# Tuning a helical minibinder against a Sulfurimonas thioredoxin family protein

The target is a thioredoxin family protein from Sulfurimonas, possibly a single domain of it. The site is mostly loops and short helical stretches, where exposed hydrophobic side chains lie beside acidic ones.

Target sequence: MIKSIVIITLLTFYANAFMVESSYEKAHAKALKAGKSLVVFLTKKNCPQCNVELAKIIHNKAISLAINKYAVFVIIKEGQKESYPIEMLYTTQYPALFILDNNELPQCSASIAKFDIQHIIQCFSFNGDWYN

The 94-residue starting minibinder: SSSRVLKRLKYLLERFQKGKVSPEVALFFLADVIAYRAEQVRKNKKLRKRAKRIRKRLKRYLKKRLKKSLSEEEARKELAKLFELVIDFIAELQ

The predicted pose of the binder on its target:
């Protein structure tokens, strides 16, 4: 209960920047309807590194603005009951960040464990396919 | 499930062959999909060996890319073959 309040509080700091979804299929449906990317953050319980990397995403102005403008953001917990396409979002290390187009295809290679902020920013600097 | 990922693989291959997807993004997706399936089939000796061979070929491809020993045309041809191997493998698991 306290951990859920802390997560909600951190996210409300940037409520005007972007919305955070908790259902993959609802987030994908929103992304498809709006013609937006889908940003998937995979986390797990008792993961200080996950909190560190999430904070880096939330507190970076360029990334927050890009998510707000071009994406729907969803957080998926390891072991949650609600289904998601693990076969296309597979990782053995946490956290992970997948940035997908609205057809669930990757816009860039995923970020795993320790995120490179410039890689993530560059993934959003592109308003289309890598080669168009 | 298997149907969803096959549709995505076939669509990604189509876009890749049209030059709309980089070899790096294509390789990432192939590697991710096969890693999950390799875990799923670990108890089946025949399928486990096949998944291992595909993953070995992906690693060999990556090594050639890092050494810059492939032209862009050669890289695209090799990845297209790897796409077909992964697609065929996933289709067999249905």

The binder's first two helices face the site. All structures and outcomes here come from computer predictions, with nothing measured at the bench. Each step makes substitutions in the running best, initially the starting binder.

## 1. F28E + D88A

F28, on helix 2, rests against target F98, P106, S109 and A110, while D88, on helix 4, has no lasting contact. The pair underperforms the running best in silico.

E28 still touches target S109 and hydrogen-bonds to the A110 backbone, but loses F98 and P106. Binder D32 also lets go of target Y90. A carboxylate probably covers this hydrophobic patch poorly, though D88A could contribute.

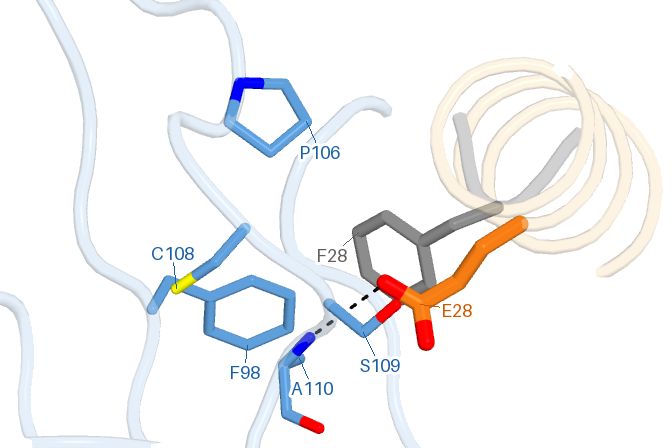
F28E beside target F98, P106, S109 and A110, with the old side chain in gray, the new one in orange and target residues in blue. Dashes in these pictures mark polar contacts in a single prediction; the text counts only contacts that most of the models share.

## 2. Y36L + R76E

Y36, on helix 2, lies against target I86, E87 and Y90, and R76 sits off the interface on helix 4. In silico, this variant underperforms by a wide margin.

It cannot be placed reliably on the target, so its contacts are unknown. Leucine may lack the ring's reach, or the charge reversal may be costly.

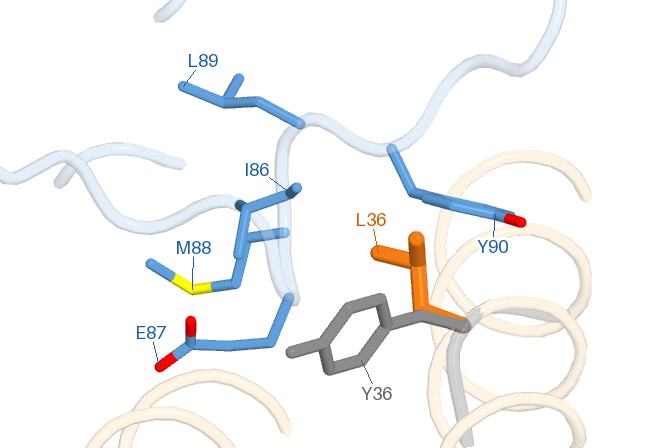
Y36L, overlaid on the earlier design's pose, with target I86, E87 and Y90.

## 3. S2L

S2, at the start of helix 1, only grazes target E87. The substitution heavily underperforms in silico.

No dependable binding arrangement emerges, and so faint a contact does not explain why. Serine often stabilizes the start of a helix, a role leucine may fail to fill.

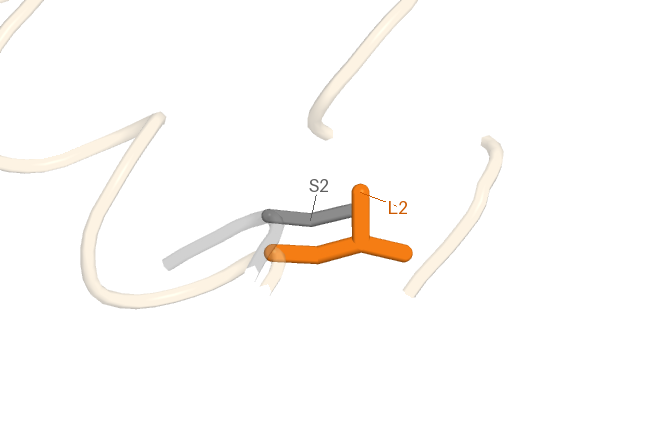
S2L, with no target residue near enough to draw.

## 4. K20R + F28N

Loop residue K20 touches target D129, and F28 covers the patch around target F98 and P106. Together, the substitutions underperform in silico.

R20 keeps the D129 contact, but N28 offers only a hydrogen bond to target S109, and binder D32 again loses target Y90. Both polar replacements for F28 shed hydrophobic contact, suggesting that a hydrogen bond is poor compensation for the ring.

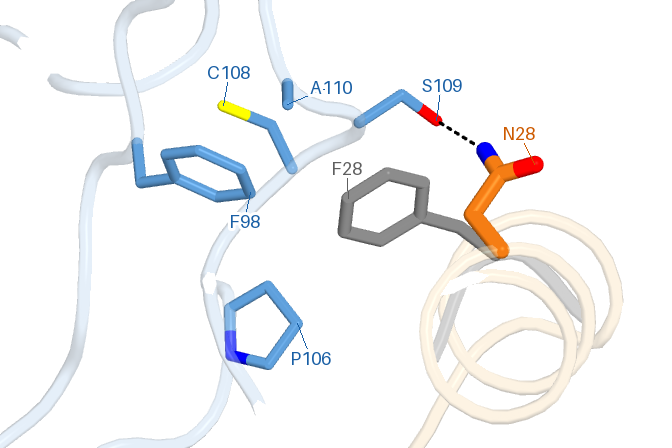
F28N with target F98, P106, S109 and A110.

## 5. R8K + R76H

R8, on helix 1, touches target M88 and L105, hydrogen-bonds to the N103 backbone and forms a salt bridge with E104. Binder R76 has no regular partner on the target. The result underperforms sharply in silico.

Its placement is uncertain. Lysine keeps the charge with fewer hydrogen-bond donors than arginine, but the loss cannot be pinned on either substitution.

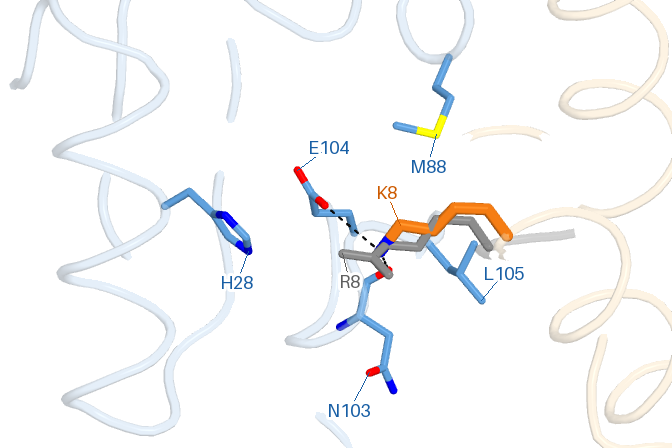
R8K with target M88, N103, E104 and L105.

## 6. R15A + K20A

R15, on helix 1, brushes target L105 and D129, and K20 also meets D129. In silico, the double alanine variant greatly underperforms.

The prediction settles on no trustworthy complex. Removing two positive charges near an aspartate may weaken the expected attraction, though their separate roles are unresolved.

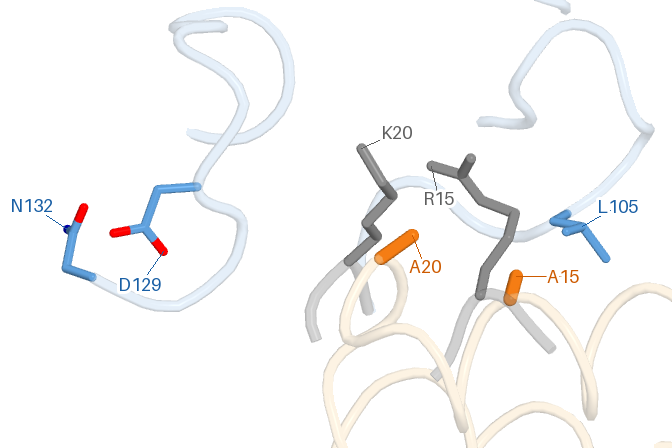
R15A and K20A with target L105, D129 and N132.

## 7. R15E + Y36L

R15 skims target L105 and D129, while Y36 leans on target I86, E87 and Y90. This combination underperforms severely in silico.

No contacts can be read with confidence. Both variants carrying Y36L have fallen far, which points toward the tyrosine without isolating it. E15 could also repel target D129.

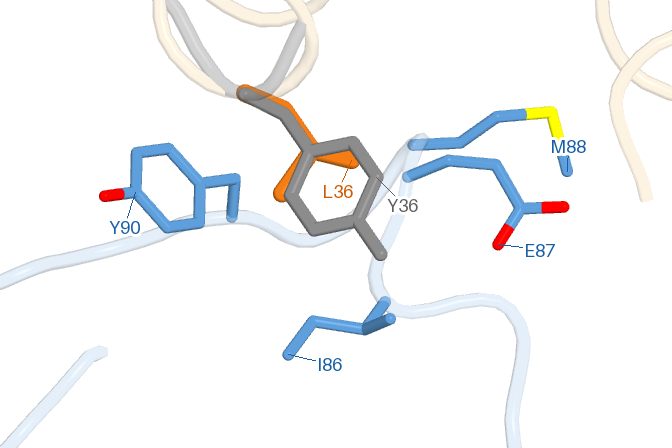
Y36L, superimposed on the earlier design's pose, beside target I86, E87, M88 and Y90.

## 8. E39D

E39, on helix 2, just reaches target Y90. The variant performs on par with the running best in silico and is not kept.

D39 retains the faint contact, so side-chain length seems to matter little here. Binder Y11 gains a hydrogen bond to target N103, and binder F29 reaches target L105. Both also appear in steps 1 and 4, so these contacts alone do not signal progress.

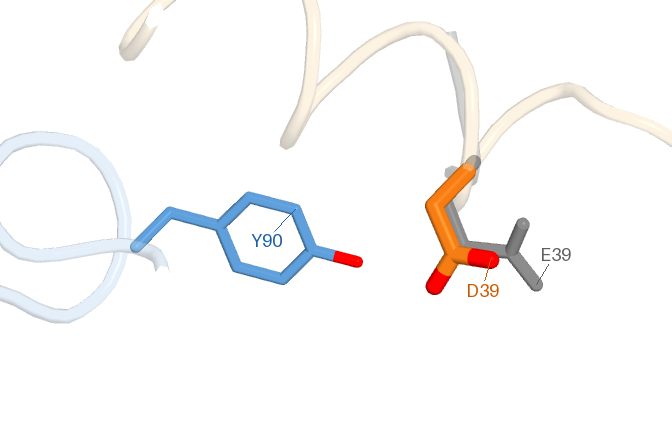
E39D next to target Y90.

## 9. Y11V + F29I

Y11, on helix 1, contacts target N103 and L105, and F29, on helix 2, contacts target M88 and P106. In silico, the pair underperforms by a long way.

The binder's position is unresolved. Two aromatic rings give way to smaller, beta-branched side chains, which may leave gaps or suit the helices less well. Either substitution could be responsible.

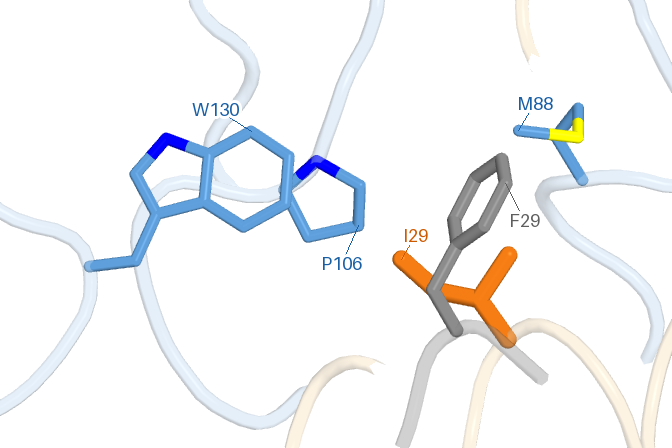
F29I with target M88, P106 and W130.

## 10. L12M

L12, on helix 1, touches target L105. Methionine strongly outperforms it in silico, and this design becomes the running best.

M12 reaches both L105 and P106 on the target. Binder V25 adds contact with target Q107, and the Y11 and F29 contacts from step 8 reappear. The longer, flexible, unbranched side chain probably follows this hydrophobic loop more closely than leucine can.

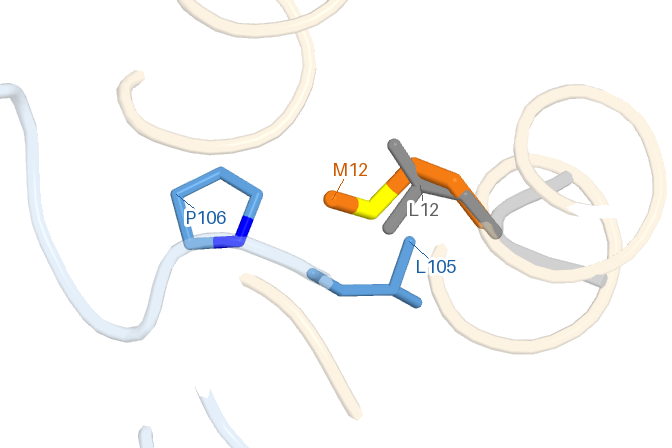
L12M with target L105 and P106.

## 11. M12L + K18R

M12 spans target L105 and P106, while K18, late in helix 1, makes no persistent contact. The variant markedly underperforms in silico, so M12 stays.

There is no reliable complex to inspect. Given step 10, losing methionine is the likely cause, although K18R may add to it, since the starting design could be placed with leucine.

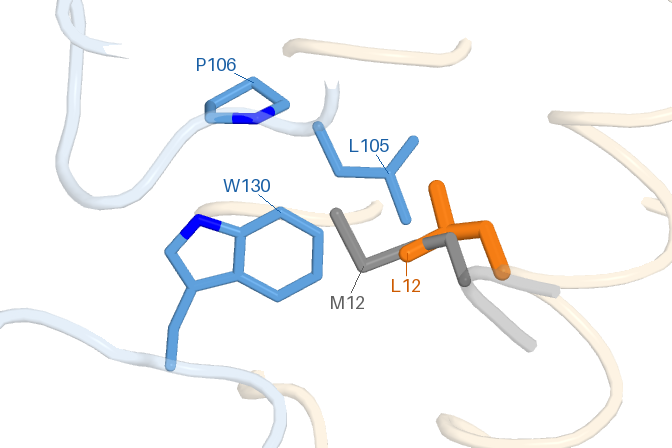
M12L with target L105, P106 and W130.

## 12. Y11Q + D32T

Y11 hydrogen-bonds to target N103 and touches L105. D32, on helix 2, sits against target Y90 and hydrogen-bonds to its backbone. The pair outperforms the running best in silico, and both substitutions carry forward alongside M12.

Q11 only grazes the tyrosine's former partners. T32 gives up the backbone hydrogen bond but touches target M88 as well as Y90. Binder R15 now lies against target L105 and forms a salt bridge with target D101, while binder R37 forms one with target E87. Threonine's methyl group and lack of charge may suit a hydrophobic patch bordered by acids, but neither substitution is tested alone.

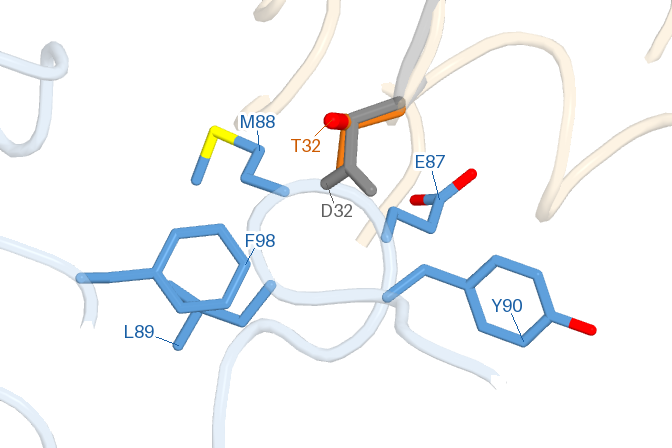
D32T with target E87, M88, Y90 and F98.

## 13. V33I + S71T

V33, on helix 2, lightly brushes target E87 and M88, and S71 lies in a loop outside the interface. In silico, the variant roughly ties with the running best and is set aside.

I33 settles against target M88, but binder R4 and V5 lose their contact with it. The gain and losses may cancel.

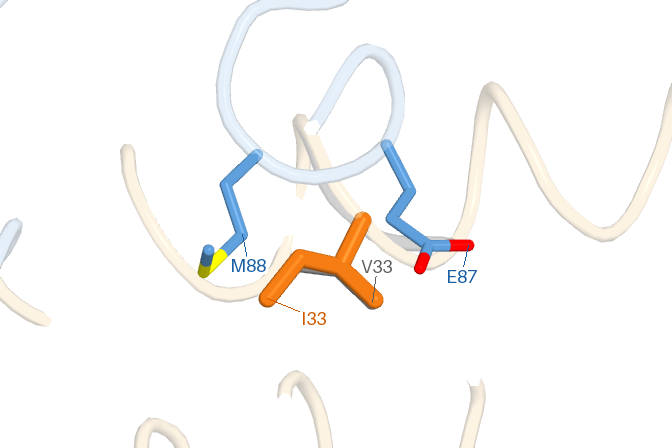
V33I with target E87 and M88.

## 14. E78I

E78, on helix 4, does not consistently meet the target. Isoleucine here underperforms in silico.

I78 also stays clear of the target, so the contacts offer no explanation. Replacing a helix-friendly charged residue with a beta-branched hydrophobic one might unsettle the binder's own fold.

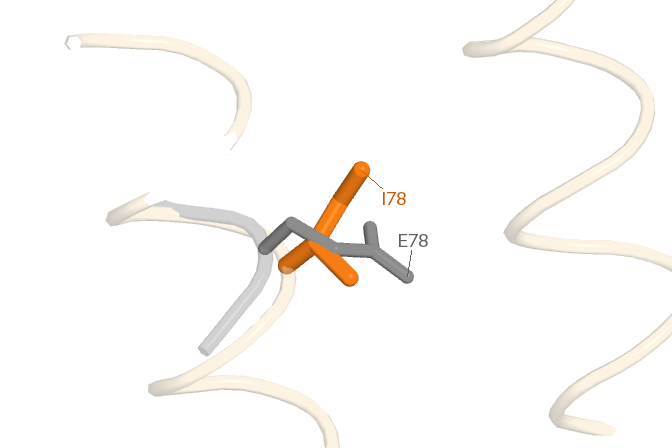
E78I, with no target residue within drawing range.

## 15. R55Q + L85E

Neither R55, on helix 3, nor L85, on helix 4, holds a contact with the target. Performance in silico is essentially unchanged, and the running best stands.

Both new residues remain off the interface, which may be why they are tolerated. A backbone hydrogen bond from binder S1 to target E87 returns without evident benefit.

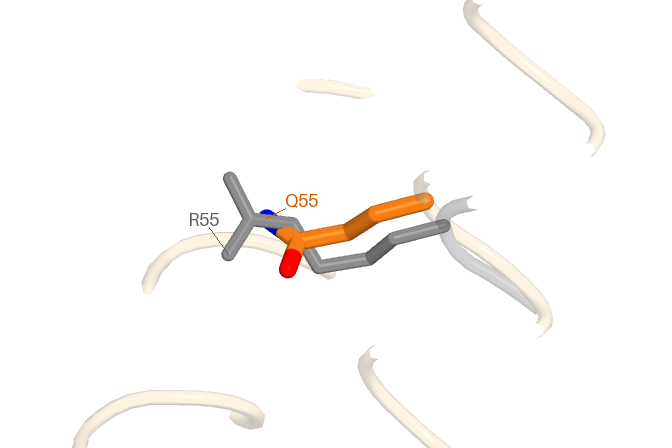
R55Q, with no target residue close enough to show.

## 16. V33I

V33, at the fringe of target E87 and M88, now changes alone. The design comes out about level in silico and is not adopted.

I33 again gains target M88 as binder V5 loses it. The extra carbon appears to redistribute contact around that methionine for no net gain.

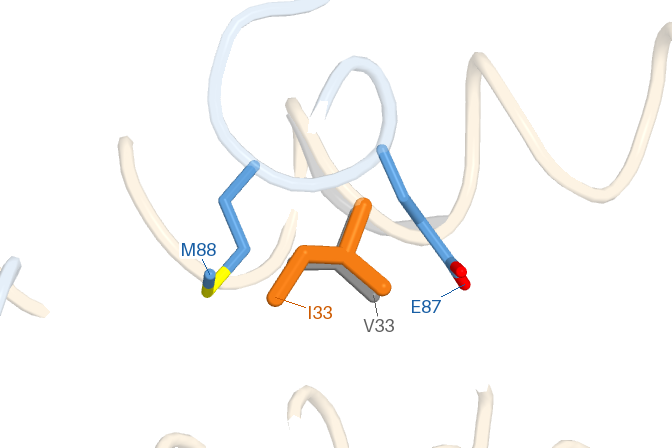
V33I beside target E87 and M88.

## 17. R8K + R37L

R8 engages target M88, N103, E104 and L105, and R37, on helix 2, pairs with target E87. In silico, the variant roughly matches the running best, which is retained.

K8 preserves the salt bridge to target E104 and the hydrogen bond to the N103 backbone. L37 loses the bridge to target E87, and binder R4 loses its bridge to target E25, suggesting that both are dispensable here. Lysine evidently can serve at position 8, so the drop in step 5 may reflect R76H or a less forgiving starting design.

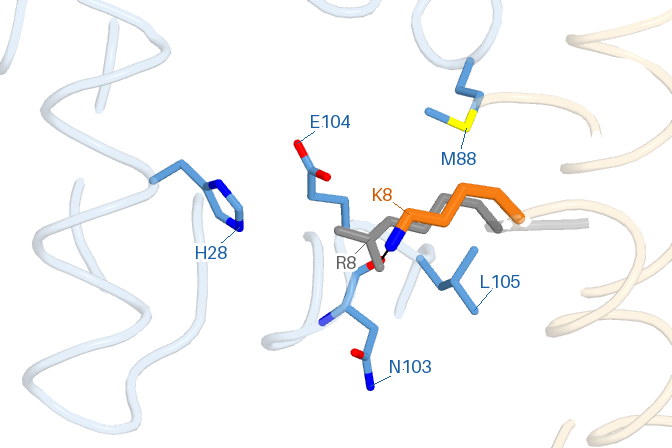
R8K beside target M88, N103, E104 and L105.

## What this target wants

The best design overall carries Y11Q + L12M + D32T. It far outperforms the start in silico, and its interface is predicted with confidence.

Final sequence: SSSRVLKRLKQMLERFQKGKVSPEVALFFLATVIAYRAEQVRKNKKLRKRAKRIRKRLKRYLKKRLKKSLSEEEARKELAKLFELVIDFIAELQ

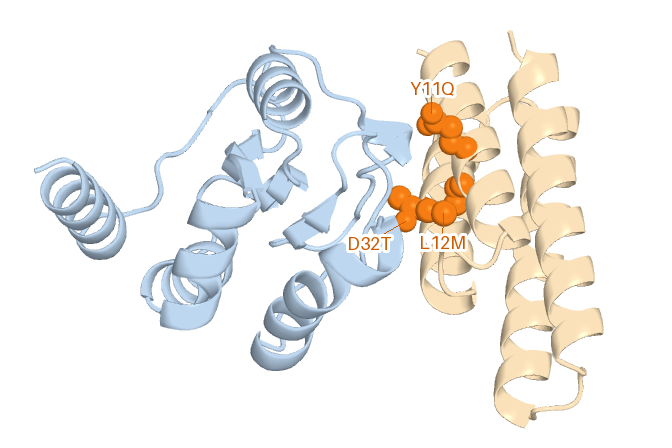
The final complex, with the target in pale blue, the binder in pale orange and side chains that differ from the start as orange spheres.

The predictions favor hydrophobic coverage of target M88, Y90, F98, L105 and P106. The clearest preference is methionine at binder position 12, spanning target L105 and P106. They also favor keeping the binder's aromatic F28, F29 and Y36, though each is only replaced alongside another substitution. Neutral threonine at 32 is favored together with glutamine at 11.

Around that core, the modelled interface pairs positive side chains with acids: binder R4 and R8 with target E104, and binder R15 with target D101. In the improved design, lysine at 8 and loss of the salt bridge at 37 are tolerated together.

The predictions argue against polar residues at binder position 28, and for caution in shrinking the helix 2 aromatics or stripping positive charge from positions 15 and 20. Extra bulk at 33 brings no computed gain. Leucine at 2 and isoleucine at 78 are both disfavored, so even positions with little or no target contact need care.